User: An aspartate sits on a helix amid the site this nanobody is modelled against, on an HTH gntR-type domain-containing protein.

Target: MVIEFDPTQPKWTQIADDLRAKIASGEYPPRTLISEVQLERDYGVARITVRKATAALREEGLITTTPGMGSFVAG

Starting nanobody, numbered sequentially along its chain: QVQLVESGGGLVQPGGSLRLSCAASGFTISDYHMTWVRQAPGKGPEWIAVIFPSRGIGRTDSTKGRFTISRDNAKNTLYLQMTSLKPEDTALYYCAKLSRRGLALDYRGPGTQVTVSS

Predicted complex (target, then binder):
């Protein structure tokens, strides 16, 4: 599925919601690599914006970070 | 008690339009991901569109921009505007609420049938 931003709302919250939806629909199955660089390119936003979104997902347990290996969809 | 009730389906000719409604009660739709899903005979469920608490939208490429999700928070109602309908759009359409903690549909409605046939 492809995101359409509401320009009146912060992008980082919408990116987090888009990632939640992709995990929920199975587009991003468990153990999918979540690359900050790739997300930056895919969403066309700064790295800090991506990091806000992924930090929220990490706090919720939706992604897990393994030091030295990266971040992955939980499960 | 959570309830989702769809309406607006029916029989329509190819090229026609329909607007589906999903009346929600027991929760505030703007707090959750709300989605339209369709189930065609012999096929698995297909997620058509999602509207976010953050107001962004995710949309499937398979409908090629013909279907638009929206919501009216004052009426607590979700919509799907369907245009340029094709026979392959024939399916049971239902709305669903995602759980904040889960990665799956929390509640769904009974659905409304859309049949596109000449």
């Amino acid at each position: 599925m492809v995101i359409e931003f509401d320009p009146t709302q912060p992008k980082w919250t919408q990116i987090a919601d888009d990632l939640r939806a992709k995990i929920a629909s199975g587009e991003y199955p468990p153990r999918t690599l979540i690359s900050e660089v790739q997300l930056e390119r895919d969403y066309g936003v700064a790295r800090i914006t991506v990091r806000k979104a992924t930090a929220a997902l990490r706090e919720e347990g939706l992604i897990t970070t393994t030091p030295g290996m990266g971040s992955f969809v939980a499960g | 008690q959570v309830q989702l009730v769809e309406s607006g389906g029916g029989l329509v000719q190819p090229g026609g339009s329909l607007r589906l409604s999903c009346a929600a009660s027991g929760f505030t739709i703007s707090d959750y991901h709300m989605t339209w899903v369709r189930q065609a005979p012999g096929k698995g469920p297909e997620w058509i569109a999602v509207i976010f608490p953050s107001r962004g939208i995710g949309r499937t490429d398979s409908t090629k921009g013909r279907f638009t999700i929206s919501r009216d928070n004052a009426k607590n109602t979700l919509y799907l505007q369907m245009t340029s309908l094709k026979p392959e759009d024939t399916a049971l359409y239902y709305c669903a609420k995602l759980s904040r903690r889960g990665l799956a549909l929390d509640y769904r409605g009974p659905g409304t049938q859309v049949t596109v046939s000449s």

Model: All structures and binding outcomes here are computed rather than measured.

User: Is S54H an improvement or a regression?

Model: A large predicted regression from the start. In CDR2, Ser54 rests against target Thr13 and Gln14 and hydrogen-bonds to that aspartate, Asp17, through backbone and side chain. Histidine yields no reliable pose, perhaps for lack of room.

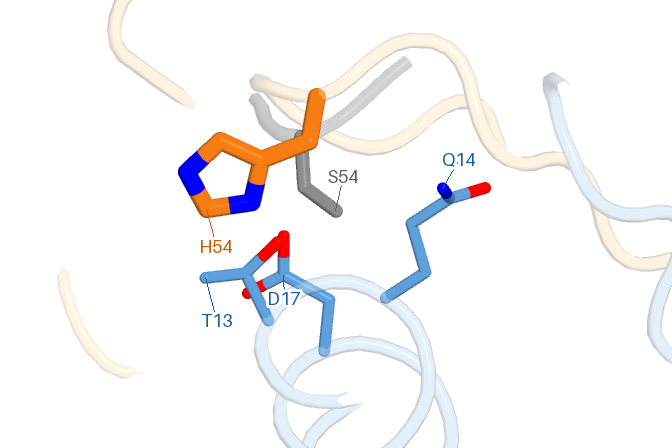
S54H overlaid on the earlier pose, with the old side chain gray, the new orange, and target Thr13, Gln14 and Asp17 blue. The close-ups each come from a single predicted structure, whose polar contacts are dashed; the text follows the consensus of the predictions, so the two can differ.

User: What should G58S do to affinity?

Model: An increase is expected, making this the best design so far. Gly58 in CDR2 only grazes the target's first residues. Serine lies against target Met1 and hydrogen-bonds to Asp18 and the Val2 backbone, probably securing the loop to both helix and strand.

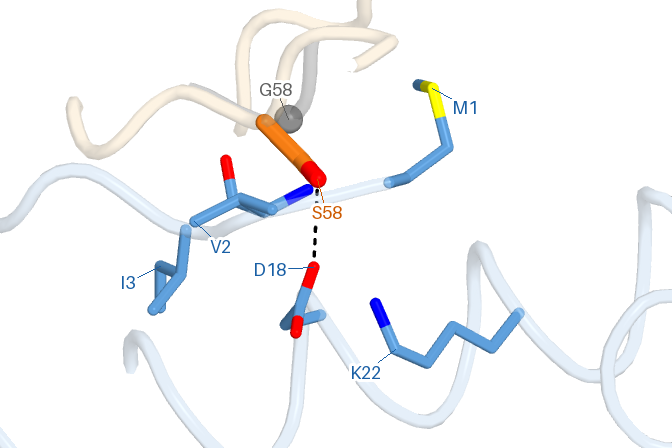
G58S beside target Met1, Val2 and Asp18.

User: With Ser58 kept, would H33Y help or hurt?

Model: It is predicted to hurt badly. His33 in CDR1 hydrogen-bonds to the target's Asp17 backbone and nestles against Asp17 and Arg20. With tyrosine, the nanobody's placement is uncertain.

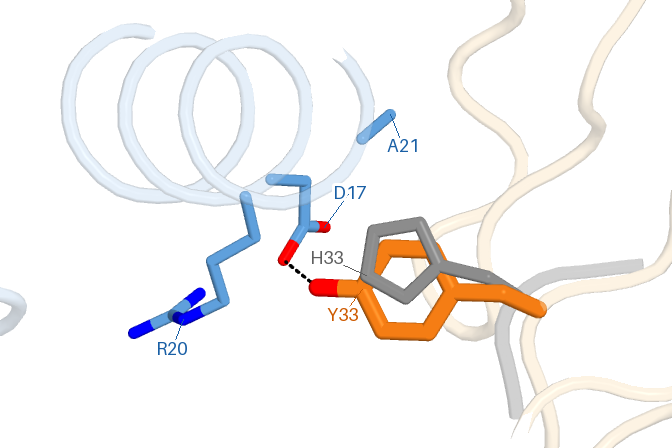
H33Y near target Asp17, Arg20 and Ala21.

User: What would S54N do to binding strength?

Model: Weaken it greatly, by prediction. Asparagine can form hydrogen bonds, yet no dependable pose emerges, suggesting that serine's fit against target Asp17 takes more than polarity.

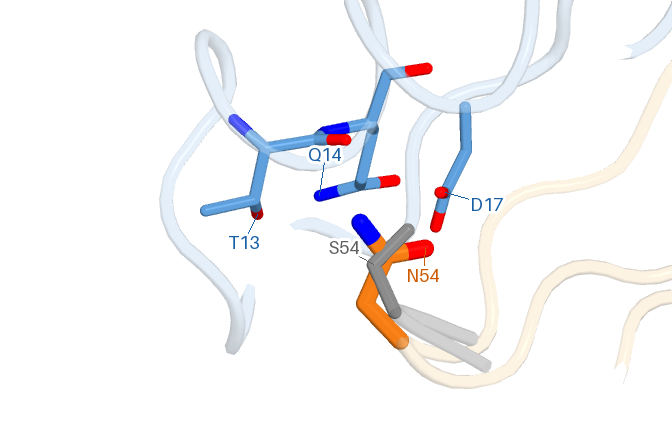
S54N overlaid on the earlier pose, by target Thr13, Gln14 and Asp17.

User: Is H33M a step forward or back?

Model: A long step back, as modelled. Methionine still touches target Asp17 but loses histidine's hydrogen bond and Arg20 contact. Binder Ser54 also gives up its bonds to Asp17, so histidine may help seat CDR2.

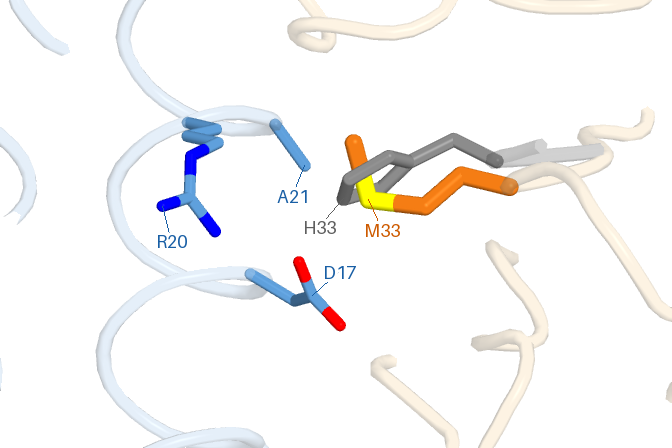
H33M near target Asp17, Arg20 and Ala21.

User: How does affinity respond to F52S?

Model: A steep decrease is expected. The Phe52 ring in CDR2 covers target Ile3, Gln14, Asp17 and Asp18. Serine, probably too small to fill that space, gives no trustworthy pose.

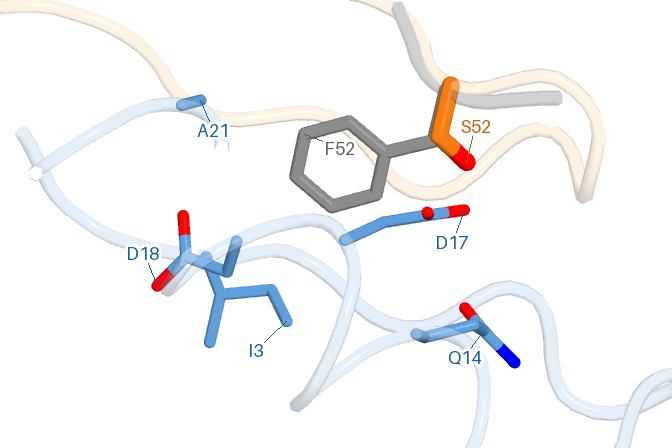
F52S overlaid on the earlier pose, by target Ile3, Gln14, Asp17 and Asp18.

User: Does I57N help or hurt the interaction?

Model: It hurts severely in the prediction. Ile57 in CDR2 leans on target Glu4, and their backbones share a hydrogen bond. Asparagine has the same backbone yet leaves the pose unresolved, which the contacts don't explain.

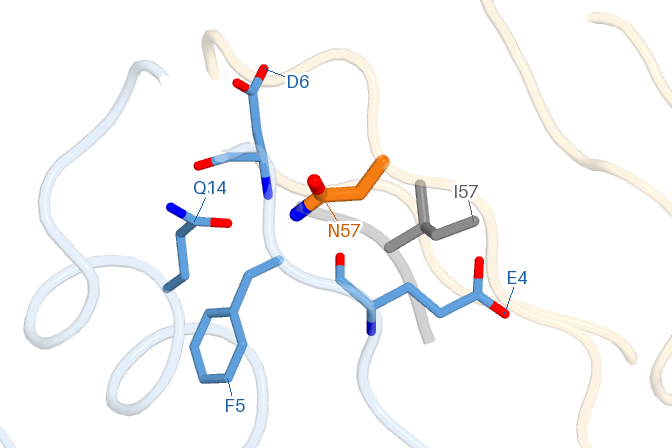
I57N overlaid on the earlier pose, by target Glu4, Phe5 and Asp6.

User: Would S58K alter binding strength?

Model: It is expected to weaken it sharply. Lysine forms a salt bridge with target Asp18, but sacrifices serine's hydrogen bond to Val2 and approaches the similarly charged Lys22. The binder's framework Trp47 also loses target Ala24 and Ser25. Bulk and repulsion may both contribute.

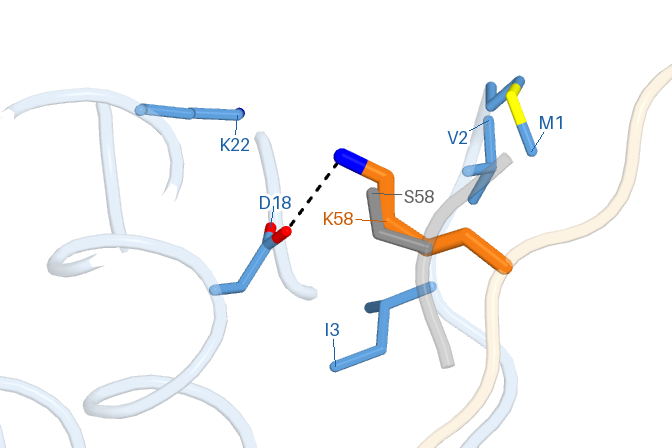
S58K beside target Val2, Asp18 and Lys22.

User: Is S54T better or worse than the best design so far?

Model: Far worse, as computed. Threonine still hydrogen-bonds to target Asp17, but loses serine's backbone bond and its contact with Thr13 and Gln14. Like histidine and asparagine, it seems too large here.

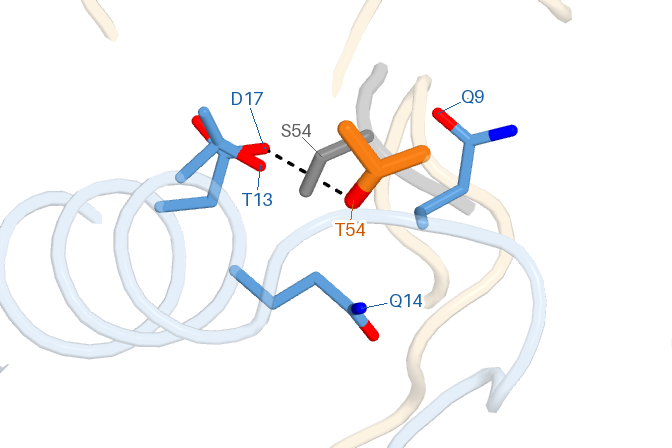
S54T near target Thr13, Gln14 and Asp17.

User: What is the expected effect of R55G on affinity?

Model: A predicted increase, so this becomes the best design so far. Arg55 in CDR2 touches target Gln9 and forms a salt bridge with Asp6, whereas glycine merely brushes Asp6 and Gln14. The contacts don't account for the gain; glycine may let the loop turn more easily.

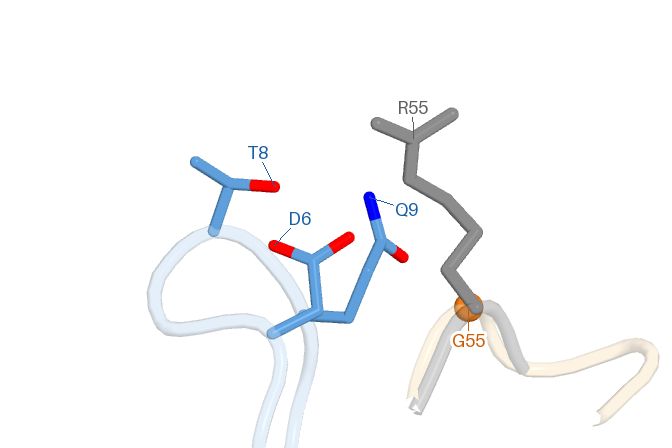
R55G near target Asp6, Thr8 and Gln9.

User: Carrying Gly55 and Ser58 forward, would R101F help or hurt?

Model: Neither, really, by prediction. Arg101 in CDR3 forms a salt bridge with target Glu60, while phenylalanine hardly reaches Leu62. That bridge apparently adds little. Arginine stays.

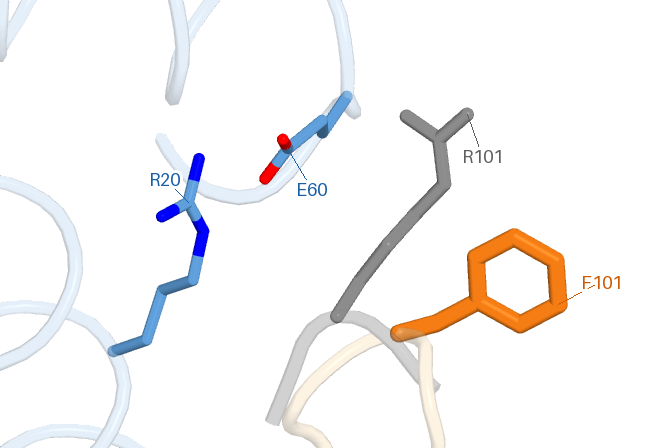
R101F near target Arg20 and Glu60.

User: What, if anything, would I57E do to binding?

Model: Next to nothing is expected, and Ile57 stays. Glutamate keeps the backbone bond to target Glu4, despite losing isoleucine's packing and bringing like charges together. The backbone pairing may matter most, though asparagine's result remains unexplained.

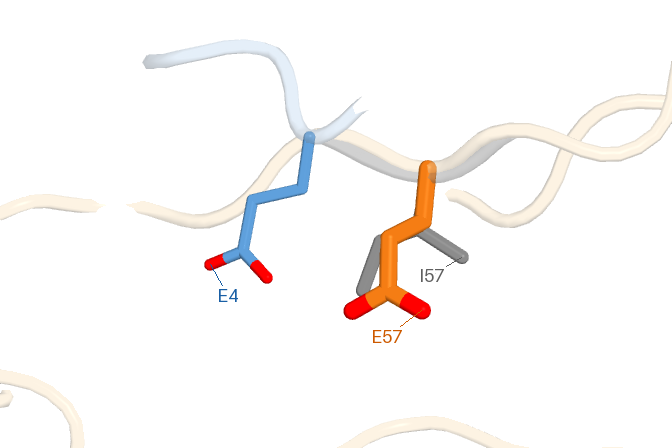
I57E beside target Glu4.

User: Is H33W an improvement or a regression?

Model: A major modelled regression. No convincing pose emerges, and tryptophan's double ring is plausibly too big for histidine's place against target Asp17 and Arg20.

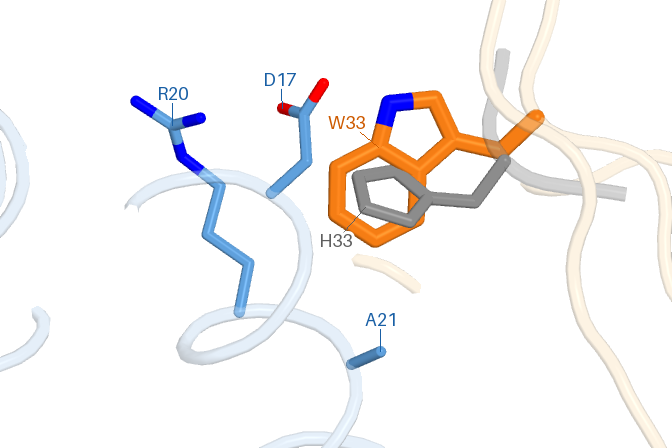
H33W near target Asp17, Arg20 and Ala21.

User: Where does R59Q leave affinity?

Model: Much lower, in the prediction. Glutamine preserves this CDR2 position's backbone bond to target Val2 but loses the salt bridge with Glu4, and binder Ser58 loses its own bond to Val2. Positive charge here probably steadies the pairing with the target strand.

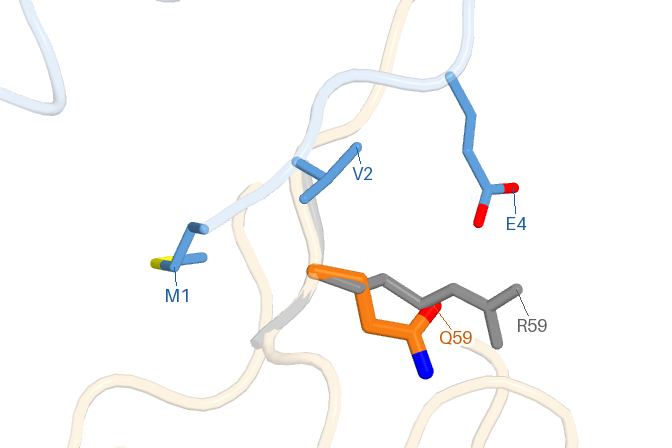
R59Q beside target Met1, Val2 and Glu4.

User: Would G56E help or hurt?

Model: It is predicted to hurt greatly. Gly56 in CDR2 hydrogen-bonds through its backbone to target Gln14. Glutamate leaves the pose in doubt, possibly by crowding the interface or straining the loop.

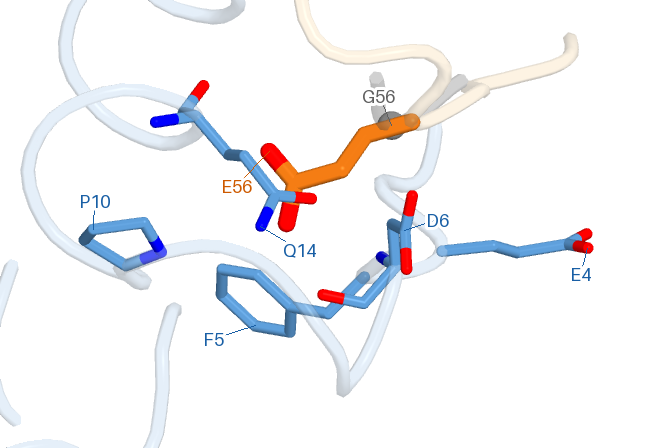
G56E overlaid on the earlier pose, by target Glu4, Asp6 and Gln14.

User: What would F52I do to binding strength?

Model: A marked weakening is expected, with no reliable pose. Isoleucine is hydrophobic too, so spanning target Ile3 and the helix around Asp17 seems to require phenylalanine's broad, flat shape.

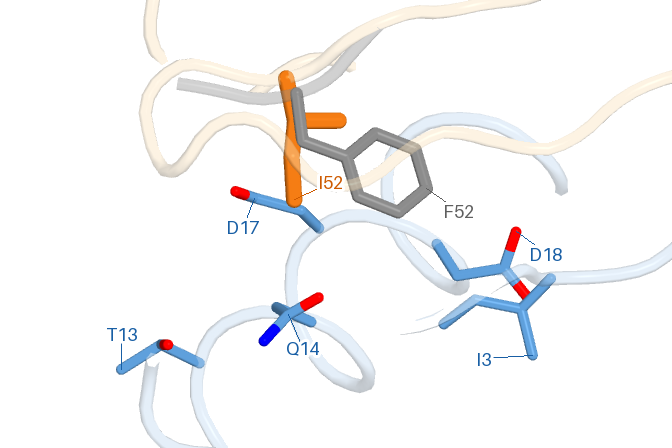
F52I overlaid on the earlier pose, by target Ile3, Gln14, Asp17 and Asp18.

User: Is G102N a step forward or back?

Model: A predicted step forward, giving the best design so far. Gly102 in CDR3 skims target Arg20 and Ala24, and asparagine makes no consistent contact itself. However, neighbouring binder Leu103 now meets target Arg20, so the benefit may come through loop shape.

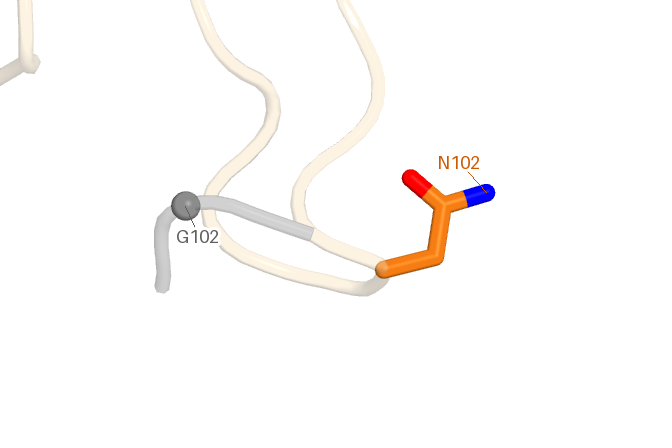
G102N, with the old binder overlaid on the new pose and no target residue close enough to draw.

User: With Asn102 included, what does H33Y do to affinity?

Model: A large decrease is computed. Tyrosine hydrogen-bonds to both the backbone and side chain of target Asp17, but lacks histidine's Arg20 contact. Despite some new contacts elsewhere, binder Trp47 loses target Ala24 and Ser25, and binder Val50 loses target Met1. The longer side chain may push the framework away.

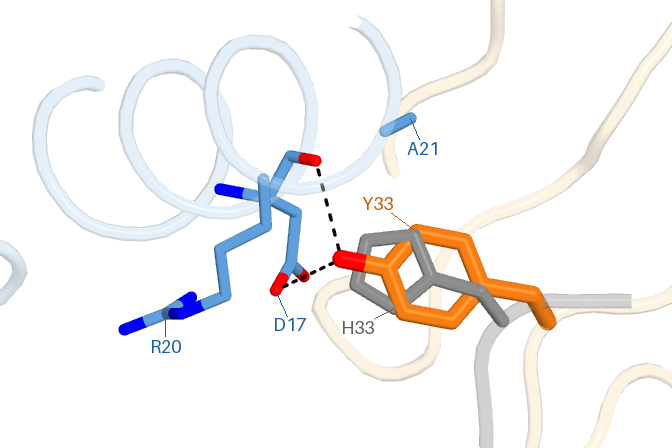
H33Y beside target Asp17, Arg20 and Ala21.

User: Which design ranks highest overall?

Model: The one combining G58S, R55G and G102N, predicted to bind far better than the start, with a confidently modelled interface.

Its sequence: QVQLVESGGGLVQPGGSLRLSCAASGFTISDYHMTWVRQAPGKGPEWIAVIFPSGGISRTDSTKGRFTISRDNAKNTLYLQMTSLKPEDTALYYCAKLSRRNLALDYRGPGTQVTVSS

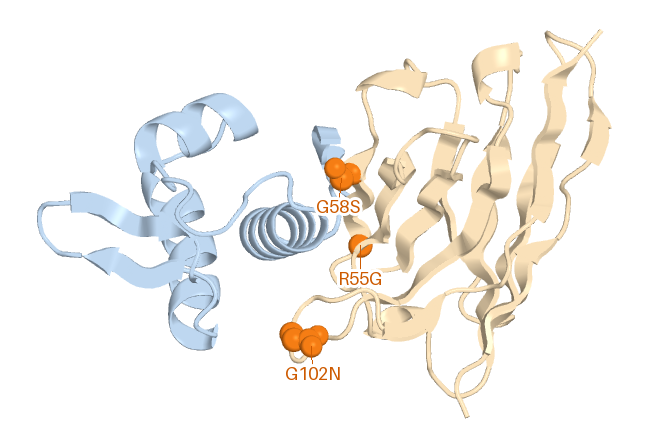
The final complex, with the target pale blue, the binder pale orange, and side chains differing from the start as orange spheres.

User: What does this target want from a binder?

Model: The predictions favor a CDR2 that joins the target's opening strand to its helix. On the helix side, that means binder Phe52's flat ring, a small Ser54 bonding to target Asp17, and Gly56 beside target Gln14, supported by His33 from CDR1. Along the strand, they favor backbone pairing at binder position 57, with isoleucine or glutamate, a compact hydroxyl at 58, and a positive Arg59 facing target Glu4. Binder Trp47, Val50, Leu98 and Leu103 supply surrounding packing, though no design varies them.

Glycine at binder position 55 and asparagine at 102 are preferred despite scant contact, and salt bridges from 55 and 101 appear dispensable. The predictions disfavor replacing binder His33 or Phe52, enlarging Ser54, putting glutamate at 56, asparagine at 57 or lysine at 58, and removing the charge at 59.